The site on this phage tail protein posed a mixed chemical problem. Its helices presented leucine, alanine and tyrosine among polar side chains, while an adjoining loop offered amides, a carboxylate, a proline and exposed backbone. A single nanobody surface had to complement both.

Target sequence: MSKKPKTFKTLSLNTLPKVTAASLVEVVEVPEFGEGMTVNARPLTVEYHSLLGMYLAMMGVDANQNGGQPPKHAAAAYQAMNAALGSYDDDGNLVFGVTPDEAIVRVRSLPAQYGPAIRRISAVVTRLTGNNNPQRSVEEAEKN

Starting nanobody: EVQLVESGGGLVQAGGSLRLSCVASGITLGGGLLAWYRQPPGNERDWVATIYGGETAYADSVKGRFTVSRDNAKNTLYLQMNSLEPEDTATYYCWDISEDIWGQGTLVTVSS

Computed backbone of the complex, before any changes:
Amino acid sequence: MSKKPKTFKTLSLNTLPKVTAASLVEVVEVPEFGEGMTVNARPLTVEYHSLLGMYLAMMGVDANQNGGQPPKHAAAAYQAMNAALGSYDDDGNLVFGVTPDEAIVRVRSLPAQYGPAIRRISAVVTRLTGNNNPQRSVEEAEKN
Amino acid sequence: EVQLVESGGGLVQAGGSLRLSCVASGITLGGGLLAWYRQPPGNERDWVATIYGGETAYADSVKGRFTVSRDNAKNTLYLQMNSLEPEDTATYYCWDISEDIWGQGTLVTVSS
Repeated sequence: MSKKPKTFKTLSLNTLPKVTAASLVEVVEVPEFGEGMTVNARPLTVEYHSLLGMYLAMMGVDANQNGGQPPKHAAAAYQAMNAALGSYDDDGNLVFGVTPDEAIVRVRSLPAQYGPAIRRISAVVTRLTGNNNPQRSVEEAEKN
Repeated sequence: EVQLVESGGGLVQAGGSLRLSCVASGITLGGGLLAWYRQPPGNERDWVATIYGGETAYADSVKGRFTVSRDNAKNTLYLQMNSLEPEDTATYYCWDISEDIWGQGTLVTVSS
């Protein structure tokens, strides 16, 4: 058996909650849905990140079929899916649907007046999904 | 201020290689949906490649020759372009689809 490097630890169930982003929640105000309304934004789970990746693959197929032109709604579609999969109520349930697919359909069907709320949620979910690593935060500070 | 700055373009002979860089400031690229597009002279912008996490997708015309990648530590998106052809001549743009922000572009000219 090879010797482990001096700083490595073996992951265990007892350390898992501290290593994962399960406790990383950011409240996002969504007054478009009513005064005082909020959602709890969370980083995407492994499953939801993969689901969004599948939609991205489908978007690439659409781009090829459109002669390579930028998809007119790519940013809005990304923002809708990200908000749908990253918005939770206080009980830990998705806000926009009972299932991930239902949540995505519902957010994409919202009237345009809710767009700013969806973009706001999406920005937070994106940041939480990409910035869960403490080393990443140090590197960002050093670049300044 | 949030911006994307492309670099690495230039004049190259057919069959050559270039690596384009897109450095983000004011935002973090990690977790986001990012793409490369190109605009040939006198034409519309064409999709080149998309990256999200570890997933990538490519336009048929560049598949096997171009590779998109991201270095989260450097907050930089890359496009490695190999086996360049004159038809690859274009201004190349990076697009942060998550934030709907485009760079200003870098020109690649491939001579025969």

Every structure and binding outcome described here was predicted by computation rather than measured. In the starting model, the nanobody's three binding loops (CDR1, CDR2 and CDR3) met the helices, while its framework lay against the target loop that includes Ala63 to Pro70.

## Candidate 1: G54D

The swap G54D, in CDR2, was predicted to be beneficial. Neither glycine nor aspartate held a steady contact with the target, although the nanobody shifted its position. Direct contacts therefore did not explain the gain. This candidate became the current lead.

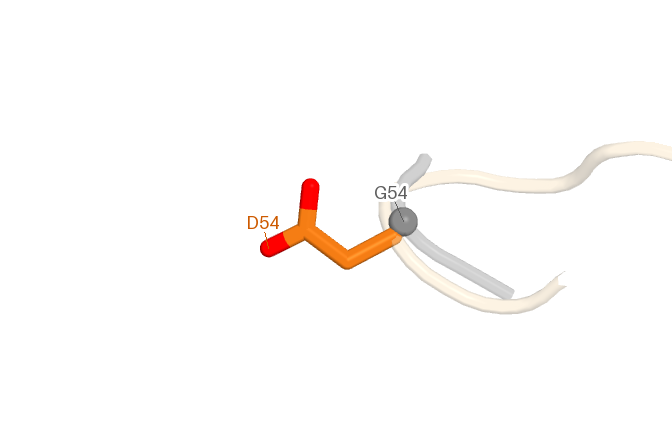
The G54D swap, with the old residue in gray and the new in orange; target residues, blue in these close-ups, are too distant to appear. Each close-up shows one of several predicted models, with close polar atoms joined by dashes; a bond that most other predictions lack is treated as absent in the text.

## Candidate 2: S98D

In CDR3, S98D was predicted to impair binding severely. Ser98 had rested against target Tyr78 and formed a backbone hydrogen bond to target Gln79. With aspartate, the nanobody could not be placed reliably, perhaps because a carboxylate is costly to strip of water beside an aromatic ring. The swap was dropped.

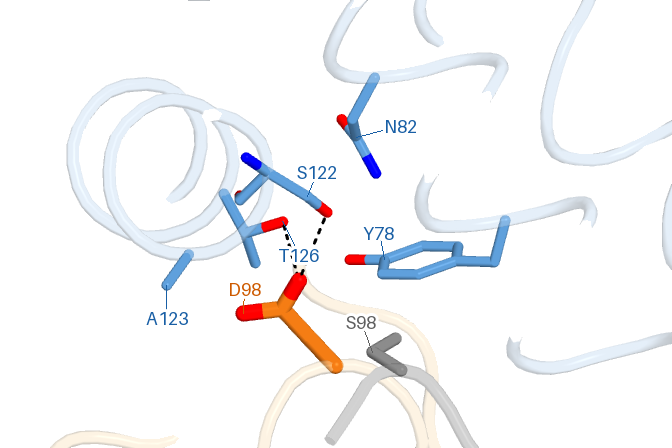
S98D among target residues Tyr78, Asn82, Ser122, Ala123 and Thr126.

## Candidate 3: G31N

The modelled interface deteriorated sharply with G31N in CDR1. The backbone of Gly31 had hydrogen-bonded to target Tyr78, whereas the variant gave no dependable complex. Glycine fits tight spaces and unusual backbone angles, and either property may have supported that bond. The current lead kept its glycine.

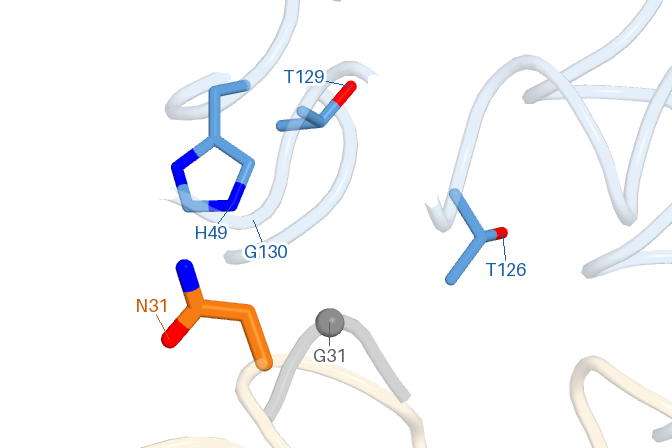
G31N with target residues His49, Thr126, Thr129 and Gly130.

## Candidate 4: Y52G

Y52G, in CDR2, was expected to reduce affinity greatly. The tyrosine had lain across His49, Leu52 and Gly53 of a target helix. Removing the whole side chain presumably left this patch uncovered, and no convincing binding arrangement remained. The candidate was set aside.

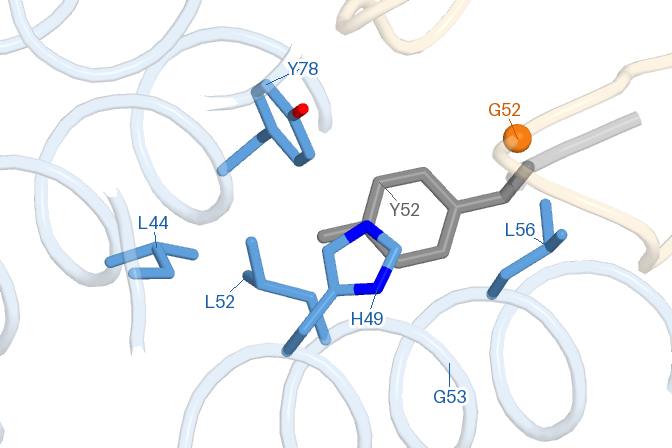
Y52G beside target residues His49, Leu52, Gly53 and Leu56.

## Candidate 5: Y52Q

At the same position, Y52Q was predicted to be strongly deleterious. Glutamine retained some reach, but its flexible, polar side chain was probably a poor substitute for a flat ring against target His49, Leu52 and Gly53. The nanobody's placement became uncertain, and the current lead stood.

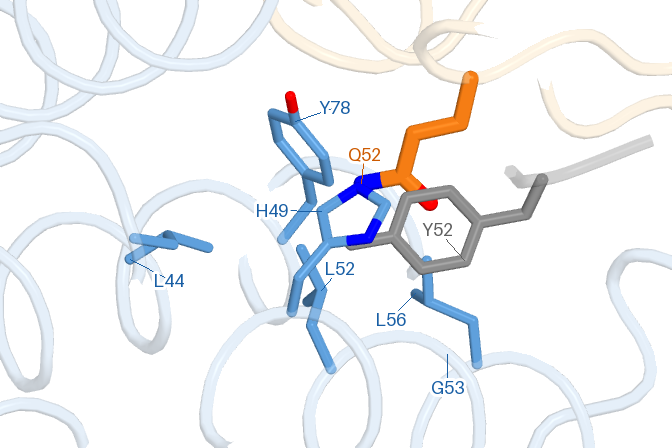
Y52Q beside target residues His49, Leu52, Gly53 and Leu56.

## Candidate 6: Y52L and S98A

Pairing Y52L in CDR2 with S98A in CDR3 was predicted to impair binding greatly. The old tyrosine had covered the helix around target Leu52, and the serine had met target Tyr78 and Gln79. No trustworthy contacts could be assigned to their replacements, and this candidate alone could not show which was responsible. The pair was not kept.

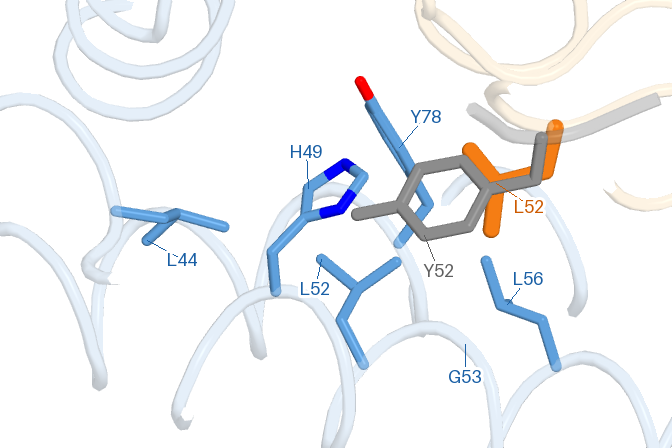
Y52L with target residues His49, Leu52, Gly53, Leu56 and Tyr78.

## Candidate 7: G53S and D100V

With G53S in CDR2 and D100V in CDR3, the modelled interface deteriorated badly. Binder Gly53 had only grazed target His49, while binder Asp100 had leaned on target Ala75. The variant had no well-defined placement. Crowding by serine or distortion of CDR3 by the branched valine were both plausible causes, and both swaps were discarded.

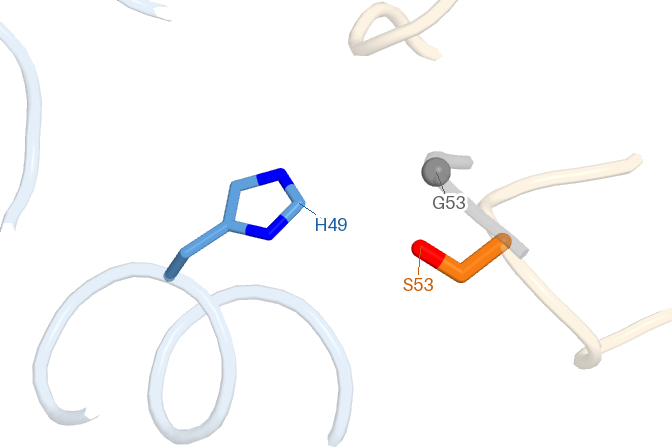
G53S next to target His49.

## Candidate 8: Y52L and I97T

Y52L combined with the CDR3 swap I97T was expected to reduce affinity sharply. One removed the ring from the patch around target Leu52, and the other put a smaller, more polar residue where isoleucine had touched target Ala74. Either could have weakened nonpolar packing, but the complex was too uncertain to tell. The current lead was unchanged.

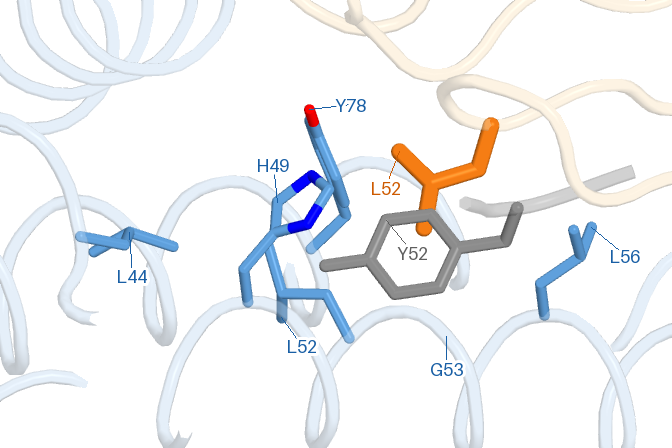
Y52L near target residues Leu44, His49, Leu52, Gly53 and Leu56.

## Candidate 9: G31R and S98D

Together, G31R in CDR1 and S98D in CDR3 were predicted to be highly deleterious. Both original residues had contacted target Tyr78, and their larger, charged replacements yielded no reliable complex. Since S98D had already fared very poorly alone, the result said little about arginine itself. Neither was retained.

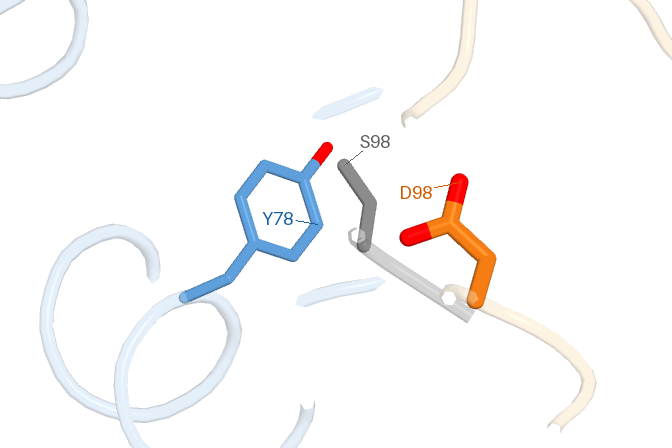
S98D next to target Tyr78.

## Candidate 10: Y52F and A57T

The CDR2 swaps Y52F and A57T were predicted to improve binding. Phenylalanine kept the tyrosine's contacts with target His49, Leu52 and Gly53 and also reached Leu56. Ala57 had brushed target Asp62, whereas Thr57 made no consistent contact in this model.

A ring without a hydroxyl may have better suited this largely nonpolar patch, which would fit the poor showing of the nonaromatic replacements. The swaps were not tested separately, however, and both passed into the current lead.

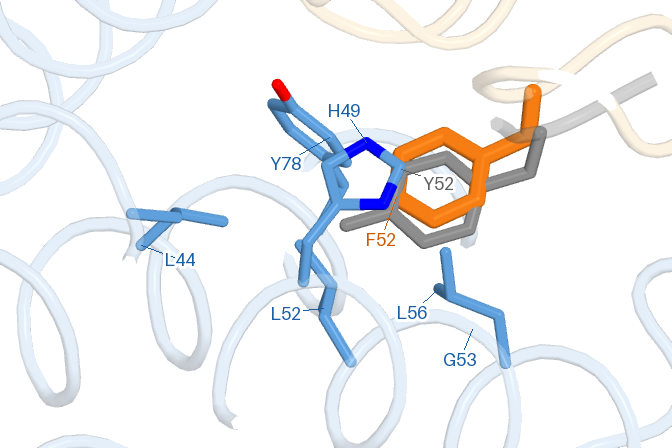
Y52F against target residues His49, Leu52, Gly53 and Leu56.

## Candidate 11: F52M and S98I

F52M in CDR2, made alongside S98I in CDR3, was expected to reduce affinity greatly. A flexible chain replaced the ring that had spanned target His49 to Leu56, and branched bulk replaced the serine beside target Tyr78. Lost ring packing, crowding or both may explain why no credible binding geometry emerged. The pair was rejected.

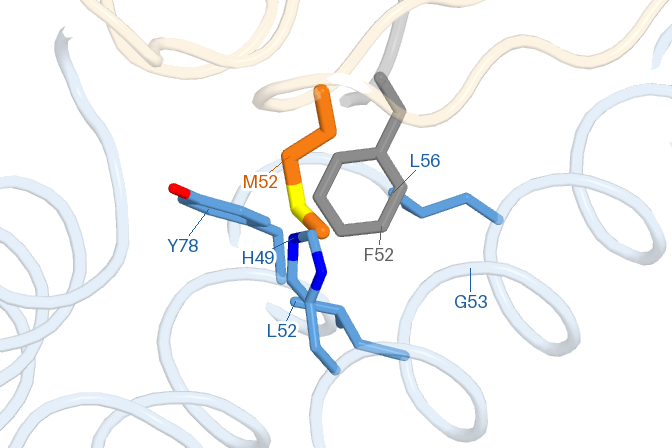
F52M with target residues His49, Leu52, Gly53, Leu56 and Tyr78.

## Candidate 12: S98Y and E99L

The adjacent CDR3 swaps S98Y and E99L were predicted to impair binding severely. Ser98 had engaged target Tyr78 and Gln79, while Glu99 had only skimmed target Gln79 and Ala123. The variant could not be positioned with confidence. Tyrosine may have been too large, although losing the neighbouring charge could also have mattered. The current lead remained in place.

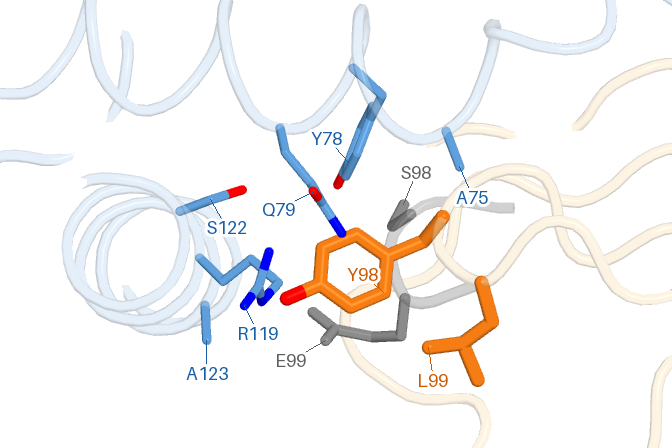
S98Y and E99L among target residues Ala75, Tyr78, Gln79, Arg119 and Ala123.

## Candidate 13: G32S and S98A

With G32S in CDR1 and S98A in CDR3, the modelled interface improved greatly. Local contacts hardly changed. Ser32, like the glycine, lightly touched target Tyr78 and Thr126. Ala98 still lay against target Tyr78 and kept the backbone hydrogen bond to Gln79, which needed no serine hydroxyl.

The differences appeared elsewhere. Binder Tyr37 gained contact with target Gly68, and binder Thr50 met target Asp62 and hydrogen-bonded to the backbone of Val61. Meanwhile, binder Leu33 left target Tyr78, and binder Glu44 lost its packing and hydrogen bond with target Gln69.

This suggested a resettling of the interface, for which neither swap could be credited alone. Because alanine was accommodated here, Y52L became the likelier cause of the loss in candidate 6. Both G32S and S98A joined the current lead.

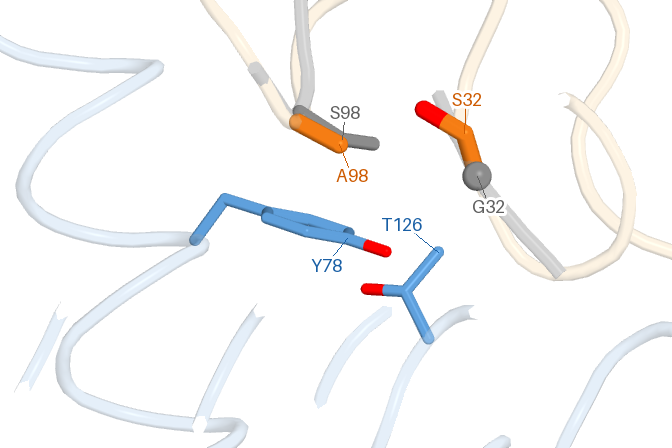
S98A and G32S with target residues Tyr78 and Thr126.

## Candidate 14: L34S

L34S, in CDR1, was expected to enhance affinity. Neither leucine nor serine made a lasting contact with the target, so the contacts offered no explanation, though an indirect effect on loop shape was possible. The swap was carried forward.

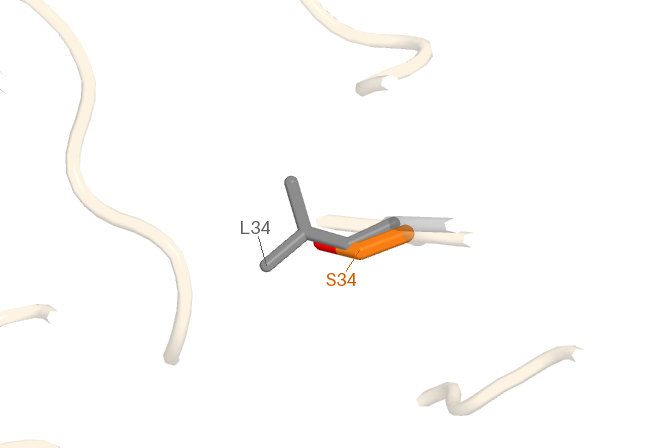
L34S, with no target residue near enough to be drawn.

## Candidate 15: W95G and I97T

The CDR3 pair W95G and I97T was predicted to be strongly deleterious. Trp95 had rested on target Pro70, and Ile97 by now contacted target Leu56, Ala74, Ala75 and Tyr78. The variant had no reliable placement, probably because the swaps together removed much of the nonpolar surface facing both loop and helices. Neither was adopted.

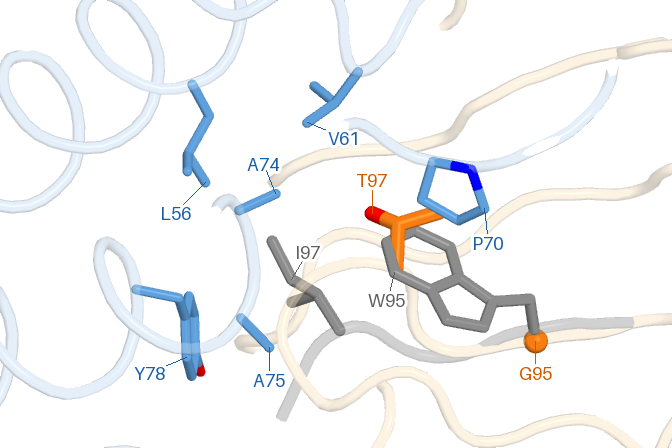
I97T and W95G laid onto the earlier design's pose, with target residues Leu56, Val61, Pro70, Ala74, Ala75 and Tyr78.

## The resulting design

Candidate 14 was the best overall, carrying G32S, L34S, Y52F, G54D, A57T and S98A. It was predicted to bind far better than the starting nanobody, and its interface was modelled with confidence.

Final sequence: EVQLVESGGGLVQAGGSLRLSCVASGITLGGSLSAWYRQPPGNERDWVATIFGDETTYADSVKGRFTVSRDNAKNTLYLQMNSLEPEDTATYYCWDIAEDIWGQGTLVTVSS

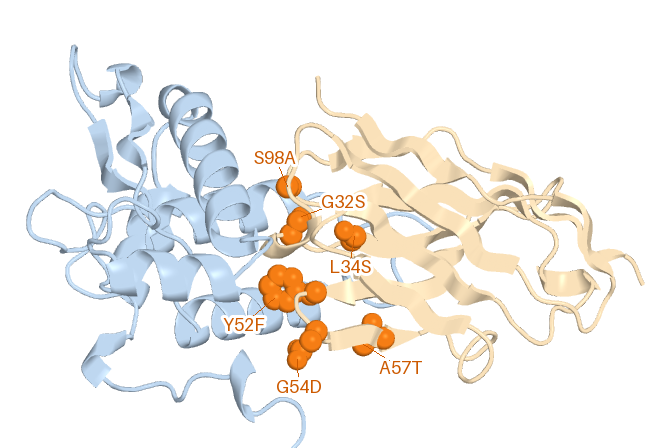
The whole final complex, with the target in pale blue, the binder in pale orange and side chains that differ from the start as orange spheres.

## What this target wants from a binder

Against the helices, the predictions favored an aromatic ring at binder position 52, with phenylalanine covering target His49, Leu52 and Gly53 in the best design. Around target Tyr78 they favored small residues that hydrogen-bond through their backbone: glycine at position 31, and alanine or serine at 98. Binder Leu33 and Ile97 supplied nonpolar packing nearby, although neither was tested alone.

The target loop was held largely by aromatic side chains. Binder Tyr37, Trp95 and Trp102 gathered on target Pro70, binder Trp47 covered target Asp62 to Asn64, and binder Thr50 bonded to the loop's backbone. These roles rested mainly on modelled contacts.

The predictions disfavored nonaromatic residues at position 52, asparagine at 31 and aspartate at 98. On the weaker evidence of paired swaps, they also disfavored bulk at 98 and trimming the nonpolar side chains at 95 and 97. Finally, they favored polar residues at positions 34 and 54, showing that positions without steady target contact could still influence predicted binding.